The target is a GNAT family N-acetyltransferase from Pseudomonadota, and the binder is a 126-residue nanobody.

Target sequence: MHIALHDKSLEIRLTRAAQQALARRATPLVAEMELLFSCLLRKRVHFGEVLAQSTPVNDRLAVRFRPIMTRHCSVAEGGRTPPSDDFPIANPRPYVPSWLAIDYRRGEWVGTFGYVN

Starting nanobody: QVQLVESGGGLVQPGGSLRLSCAASGFSFPFDGEYDIGWFRQAPGQGLEAVAAIALFGLYIYYADSVKGRFTISRDNSKNTLYLQMNSLRAEDTAVYYCAARNLGTSRDGGGVDYWGQGTLVTVSS

Modelled complex:
Amino acid sequence: MHIALHDKSLEIRLTRAAQQALARRATPLVAEMELLFSCLLRKRVHFGEVLAQSTPVNDRLAVRFRPIMTRHCSVAEGGRTPPSDDFPIANPRPYVPSWLAIDYRRGEWVGTFGYVN
Amino acid sequence: QVQLVESGGGLVQPGGSLRLSCAASGFSFPFDGEYDIGWFRQAPGQGLEAVAAIALFGLYIYYADSVKGRFTISRDNSKNTLYLQMNSLRAEDTAVYYCAARNLGTSRDGGGVDYWGQGTLVTVSS
């Protein structure tokens, strides 16, 4: 599946388990692709149900790209997400991911996203 | 099997310049996914400080405020080598400088560095 986000094509990859889990939902799932700007970049996918500022993929799934700025570079705190604020990028298009992969495993949503060179 | 090897450290006078190199092996920058790679430093008795980093195929470049305008990070993908050009060196730049890498393509919400080099000492002294 492909959608446009900030005029960039985003490929959405759903496993069979994710497709089946989406079909069973009463409400749309929102996948938030978070790119954390720090000394080293971090990326994560947060799943929720808040449709504000999201882009529909289909009736069951929407996505959102959220650039975030951490207040500290914390290499030693590797397992914890540092405190962060929204990062209002003037031109977000280059940072929009090229692909998003979503799976459903053991009752939990799993997501990752990436770029192409 | 991933290895990072720093070189180019040494003794330099204040106001001088050095160029650090980090030779990477066991992965290829352009072919094995997304990488954050950069320079960290540790002065005697101090914690680690991030100096500069490159990510997203060169789209994102980070500099610490203390080095902006003086240091330039760059890379040569054909040689799998990262560089740090350090100009206008000051006594407070004295530290062990480490090359560090993280494969952003395989990292999820985990922070931290996947690979560290051994470090190279830079001493800025009269």

Numbering is sequential along each chain and follows no antibody scheme. The site centres on target residues F37 to R44, where a hydrophobic loop carrying C39, L40 and L41 runs into the basic strand R42, K43, R44. Around it lie the target's V75 to T81 loop, helical P94 and Y95, and the tail from Y115 to N117. In the starting design, CDR2 covers the hydrophobic loop, helix and tail, while CDR1 and CDR3 meet the basic strand.

All structures and changes in binding described here are computed, and none has been checked by experiment. Each mutant is made from and compared with the template, the best design so far.

## Mutant 1: R102→I

R102→I in CDR3 leaves predicted affinity about the same. The arginine hydrogen-bonds to the backbone of target L41 but sits near the like charge of target R42. Isoleucine trades both features for packing against target L40 and R42, and binder E34 loses its salt bridge to target K43. The gains and losses may cancel. The template keeps R102.

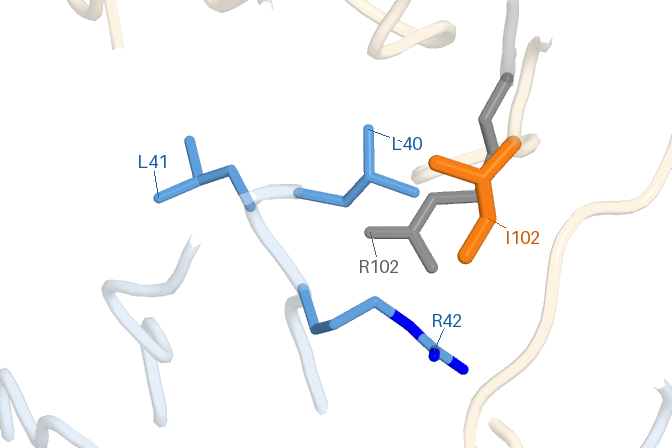
R102→I beside target L40, L41 and R42, with the old side chain gray, the new one orange and target residues blue. Each close-up shows one of several predicted models, with close polar atoms joined by dashes; a bond that most other predictions lack is treated as absent in the text.

## Mutant 2: R108→Q

R108→Q, further along CDR3, is expected to make little difference. Arginine only grazes target K43, and glutamine does the same. Removing a positive charge beside the basic strand seems insufficient by itself, and the mutation is not kept.

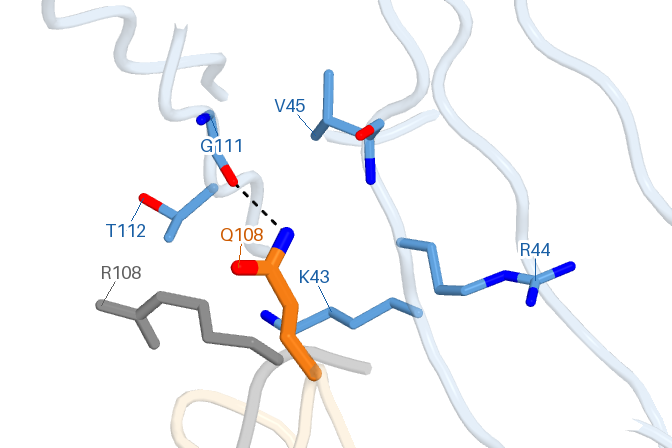
R108→Q with target K43, R44 and V45.

## Mutant 3: R108→W

R108→W is predicted to strengthen binding. Where arginine hardly reached the target, tryptophan lies against target E34, L36, R42, K43, R44, I68 and T81. Its backbone hydrogen-bonds to target R42 and T81, and its side chain also bonds to T81. Neighbouring binder S107 now touches target R42 and bonds to the backbone of K43.

Since glutamine brought no gain, the benefit probably comes from burying a hydrophobic side chain against target L36 and the long aliphatic stems of the charged residues. This mutant becomes the template.

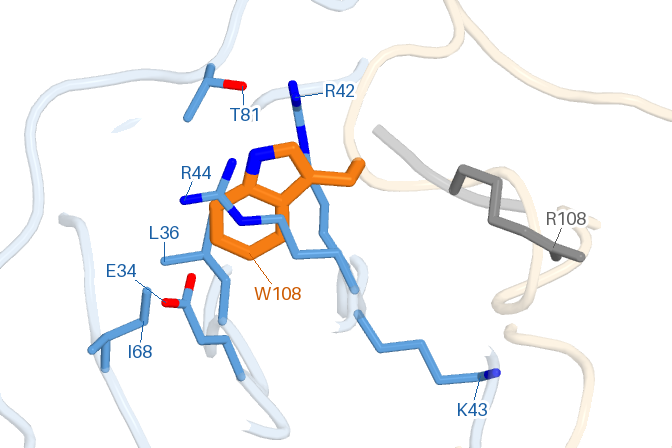
R108→W among target E34, L36, R42 to R44, I68 and T81, with the old binder laid onto the new pose.

## Mutant 4: Y60→S/R102→Y

With Y60→S/R102→Y, the modelled interaction gets weaker. In CDR2, Y60 rests on target F37 and L41 and hydrogen-bonds to the backbone of S38, whereas serine scarcely reaches this patch. Tyrosine at 102 keeps contact with target L40 but lacks arginine's bonds to the L40 and L41 backbone. Binder D36 and S107 also lose their bonds to the target backbone.

Both mutations remove contacts with the central loop, so neither can take the blame alone. Both are dropped.

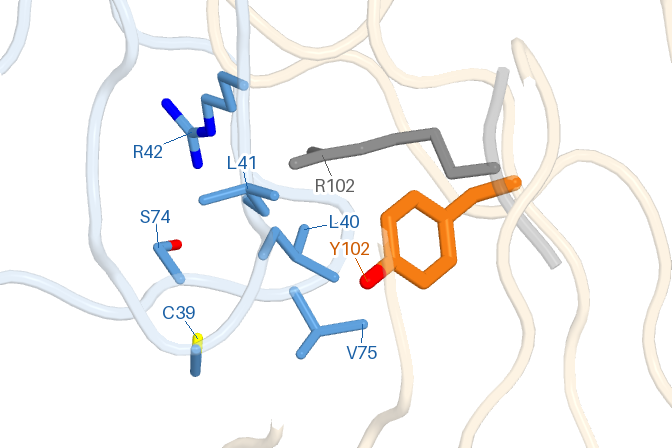
R102→Y with target C39 to R42, S74 and V75.

## Mutant 5: Y60→E

Predicted affinity is far lower for Y60→E. The mutant cannot be placed reliably on the target, so its contacts are unknown. A plausible reason is that glutamate removes the ring covering target F37 and L41 and offers a charge that is costly to bury there. Y60 stays.

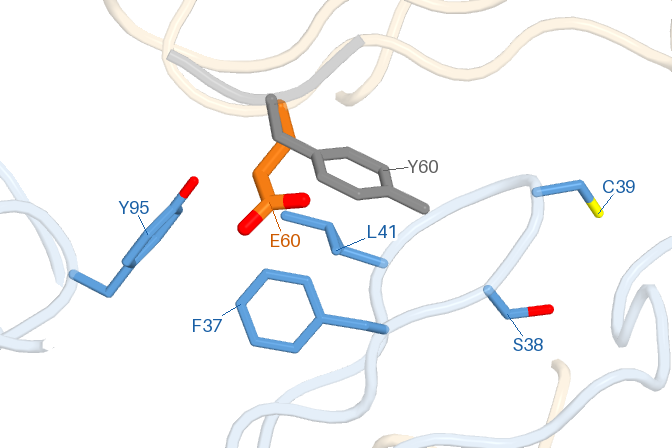
Y60→E laid onto the template's pose, near target F37, S38, C39, L41 and Y95.

## Mutant 6: E34→Y

E34→Y in CDR1 is expected to hurt. The binder's glutamate forms a salt bridge with target K43, while tyrosine finds no lasting partner. Binder A55 also loses contact with target L41. The position appears to need charge pairing more than aromatic bulk, and the template retains E34.

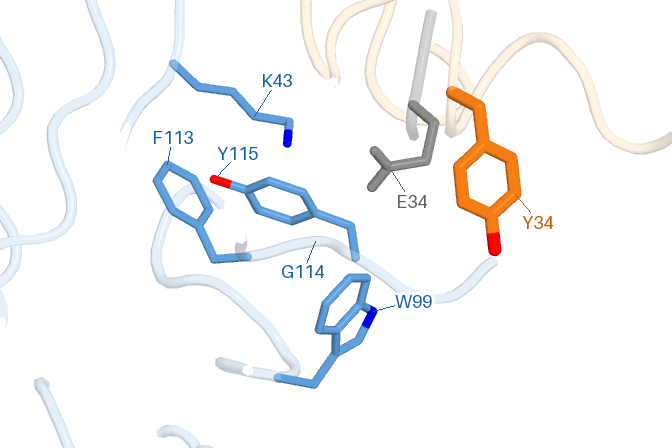
Binder E34→Y with target K43, W99 and F113 to Y115.

## Mutant 7: Y60→L/L104→W

Y60→L/L104→W is predicted to weaken binding greatly. In the template, Y60 covers target F37 and L41, and L104 in CDR3 lies against target L41 and K43. The mutant has no trustworthy pose from which to read new contacts. Reshaping two side chains that share target L41 may spoil the fit around it, though this pair cannot show which matters more. Neither is carried forward.

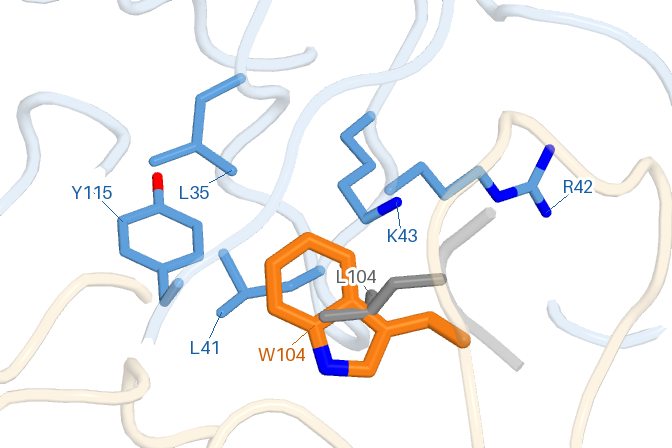
L104→W with target L35, L41, R42, K43 and Y115.

## Mutant 8: S107→I/W108→R

S107→I/W108→R lowers predicted affinity. Arginine at 108 makes no steady contact, giving up all of tryptophan's packing and hydrogen bonds around the basic strand. Isoleucine at 107 touches target T112 in place of serine's contacts with R42 and K43. Given mutant 3, losing tryptophan is the likely main cause, although I107 may contribute. The template is unchanged.

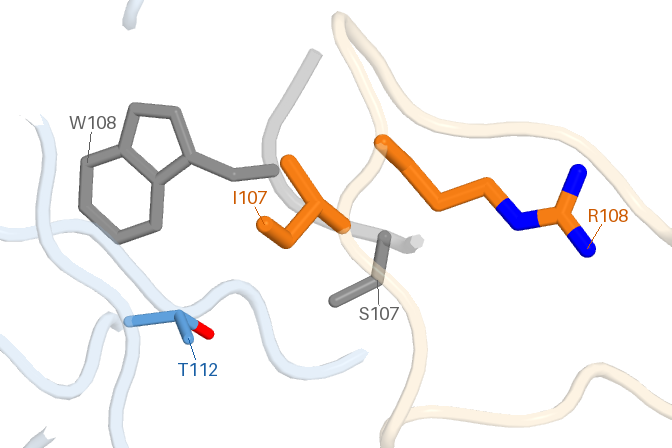
S107→I/W108→R with target T112, the old binder laid onto the new pose.

## Mutant 9: G111→E

The modelled interaction is about as strong with G111→E in CDR3. Glycine just brushes target G78 and G79, and glutamate has no stable contact, so the added acid finds none of the site's basic residues. Binder S107 loses its contacts with target R42 and K43 at no evident cost, which suggests they are dispensable. The mutation is set aside.

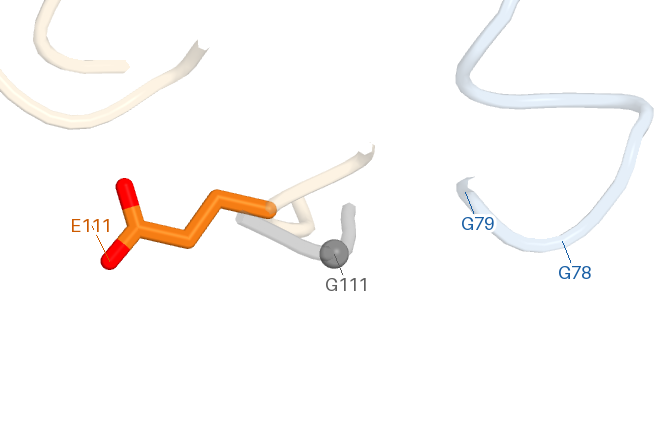
Binder G111→E beside target G78 and G79.

## Mutant 10: G33→R

G33→R in CDR1 is expected neither to help nor to hurt. Neither residue holds a contact with the target, so the new side chain probably stays in solvent. Elsewhere, binder W116 comes to rest on target V75 without a clear benefit. The template keeps G33.

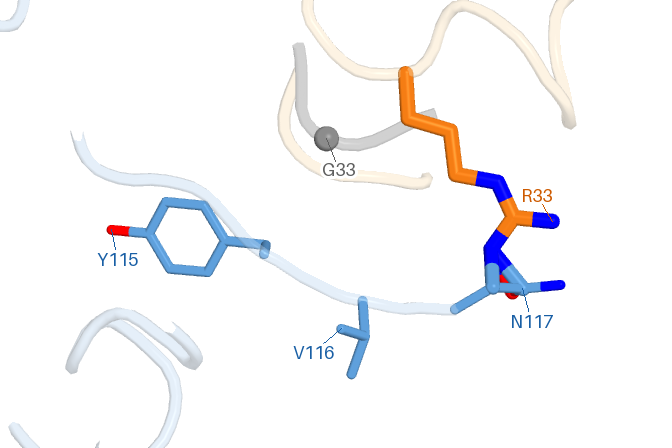
G33→R with target Y115, V116 and N117.

## Mutant 11: G110→I/G112→R

Predicted affinity holds roughly level with G110→I/G112→R. These CDR3 glycines lightly touch target G79 and V75, respectively. I110 gains packing against target P82 and a hydrogen bond from its backbone to R42, while R112 only skims target R42.

The rest of CDR3 exchanges contacts. Binder R102 now leans on target R42 and L104 pairs its backbone with that of target K43, but S107 loses its contacts and W108 loses its backbone bond to target R42. This looks like an even trade, and the pair is not kept.

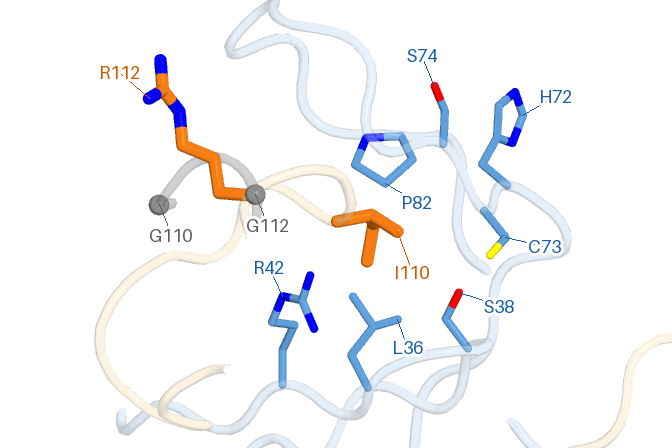
G110→I/G112→R near target L36, R42, S74 and P82, with the old binder laid onto the new pose.

## Mutant 12: D36→Q

The modelled interaction gets stronger with D36→Q in CDR1. Aspartate touches target L40 and hydrogen-bonds to the backbone of L41. Glutamine bonds to the backbone of both target C39 and L41, although binder A55 slips off L41.

The amide reaches further and can both donate and accept hydrogen bonds, which probably suits an exposed backbone in hydrophobic surroundings better than a carboxylate does. Q36 joins W108 in the template.

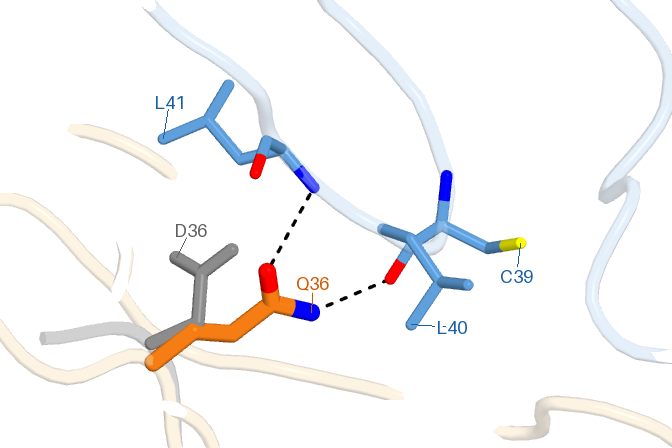
D36→Q beside target C39, L40 and L41.

## Mutant 13: F57→I/R102→L

F57→I/R102→L is expected to hurt. F57 in CDR2 lies along target Y115, V116 and N117, and isoleucine loses hold of that tail. Leucine at 102 still meets target L40, but its side chain cannot bond to the L41 backbone. Binder Q36 and W108 lose their bonds to target C39 and R42, respectively. New packing by binder D32 on target N117, and by Q36 on target L40 and L41, does not compensate.

Because a similar side chain at 102 was tolerated in mutant 1, the loss of the F57 ring is the likelier cause, though it is not isolated. Both mutations are discarded.

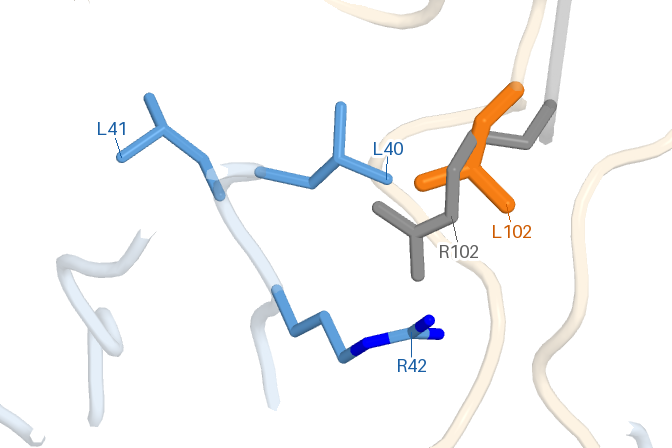
R102→L with target L40, L41 and R42.

## Mutant 14: Y60→F

Y60→F has little effect on predicted binding. Phenylalanine keeps the packing against target F37 and L41 and gives up the hydrogen bond to the S38 backbone. Set beside the serine, glutamate and leucine mutants, this suggests that the ring matters much more than the hydroxyl. The template stays with tyrosine.

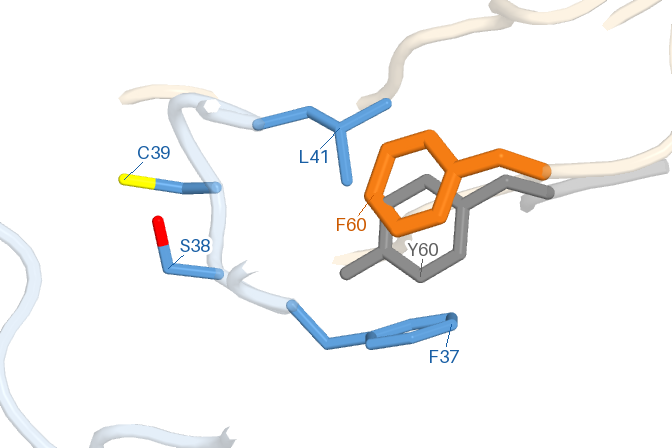
Y60→F with target F37, S38, C39 and L41.

## Mutant 15: R102→H/G112→I

Predicted affinity is higher with R102→H/G112→I. Histidine preserves arginine's packing against target L40 and its hydrogen bond to the L41 backbone, and, being mostly neutral, avoids the like charge beside target R42. Isoleucine at 112 brushes target G78 and G79, where glycine had no steady contact. Binder L104 gains a backbone-to-backbone bond with target K43.

Shedding the charge while keeping the hydrogen bond, which isoleucine, tyrosine and leucine at 102 did not achieve, may explain the gain. I112 could also help by shaping CDR3, and neither mutation is tested alone. Both enter the template.

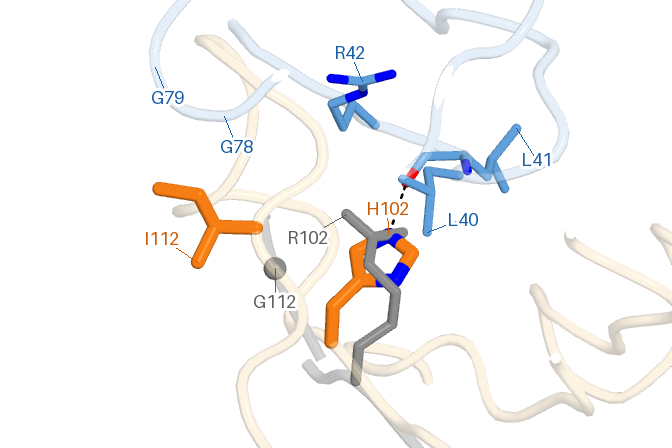
R102→H/G112→I with target L40 to R42, G78 and G79.

## Mutant 16: L104→W

On its own, L104→W is predicted to weaken binding. Tryptophan keeps leucine's contacts with target L41 and K43 and adds L35 and Y115, while binder L56 reaches target Y95. However, the backbone bond from position 104 to target K43 disappears. The larger ring may push CDR3 out of alignment with the strand, so that broader contact means a poorer fit. The more severe result in mutant 7, on an earlier template, hints that Y60→L also did harm. L104 is retained.

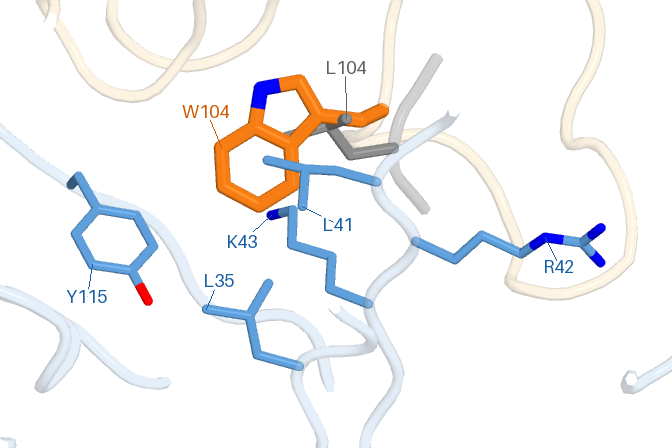
L104→W among target L35, L41, R42, K43 and Y115.

## Mutant 17: W108→L

W108→L leaves the modelled interaction essentially unchanged. Leucine still covers target L36, R42, K43 and R44, but loses the contact with target E34 and the backbone bond to R42. The backbones of binder N103 and S107 now bond to target R42, and S107 also pairs with the backbone of target K43. A smaller hydrophobic residue appears sufficient, perhaps aided by these new bonds. W108 remains in the template.

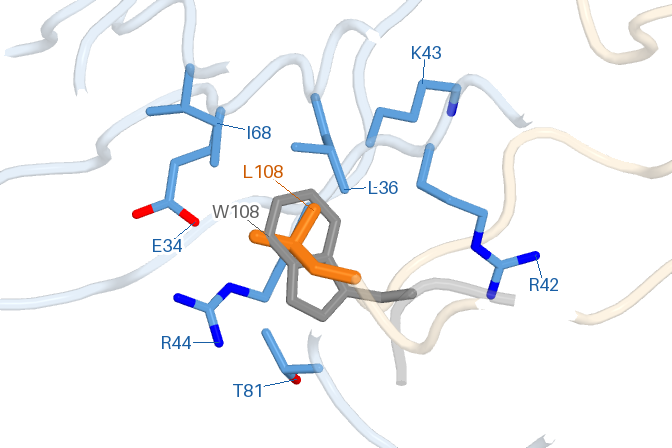
W108→L with target E34, L36, R42 to R44, I68 and T81.

## The final design

The best design is mutant 15, which carries D36→Q/R102→H/R108→W/G112→I. Its predicted affinity is much higher than that of the starting nanobody, and its interface is modelled with confidence.

Final nanobody: QVQLVESGGGLVQPGGSLRLSCAASGFSFPFDGEYQIGWFRQAPGQGLEAVAAIALFGLYIYYADSVKGRFTISRDNSKNTLYLQMNSLRAEDTAVYYCAAHNLGTSWDGGIVDYWGQGTLVTVSS

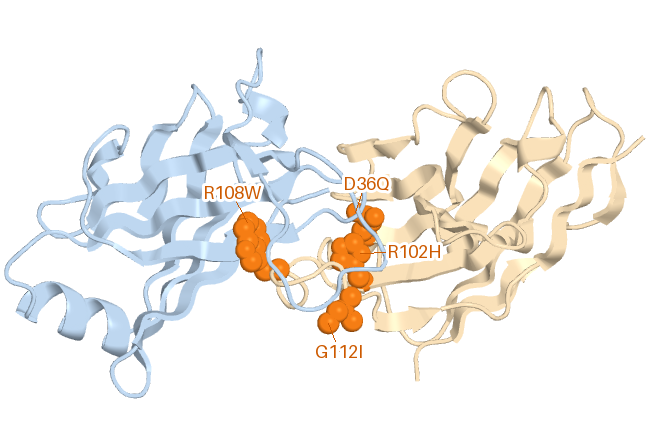
The final complex, with the target pale blue, the binder pale orange and the side chains that differ from the start as orange spheres.

## What this target wants

The predictions favor a binder that surrounds the target's C39 to L41 loop with hydrophobic side chains while hydrogen-bonding to its backbone. On the binder, that means an aromatic ring at 60, either tyrosine or phenylalanine, and neutral hydrogen-bonding residues nearby: glutamine at 36 and probably histidine at 102, whose benefit is seen only together with I112. F57 appears to hold the target's tail. Framework F40, L48 and A50 and CDR2 L56, L59 and Y62 add packing but remain untested.

Along the target's basic strand, the predictions favor binder E34 for its salt bridge, leucine at 104 with its backbone paired to target K43, and a hydrophobic residue at 108, where tryptophan and leucine fare alike.

They argue against an acid at binder position 60, tyrosine at 34 and tryptophan at 104, and less directly against losing the ring at 57 or 60. Arginine or glutamine at 108 leaves a useful patch uncovered, and added charges at 33, 111 or 112, where they find no partner, bring no predicted gain.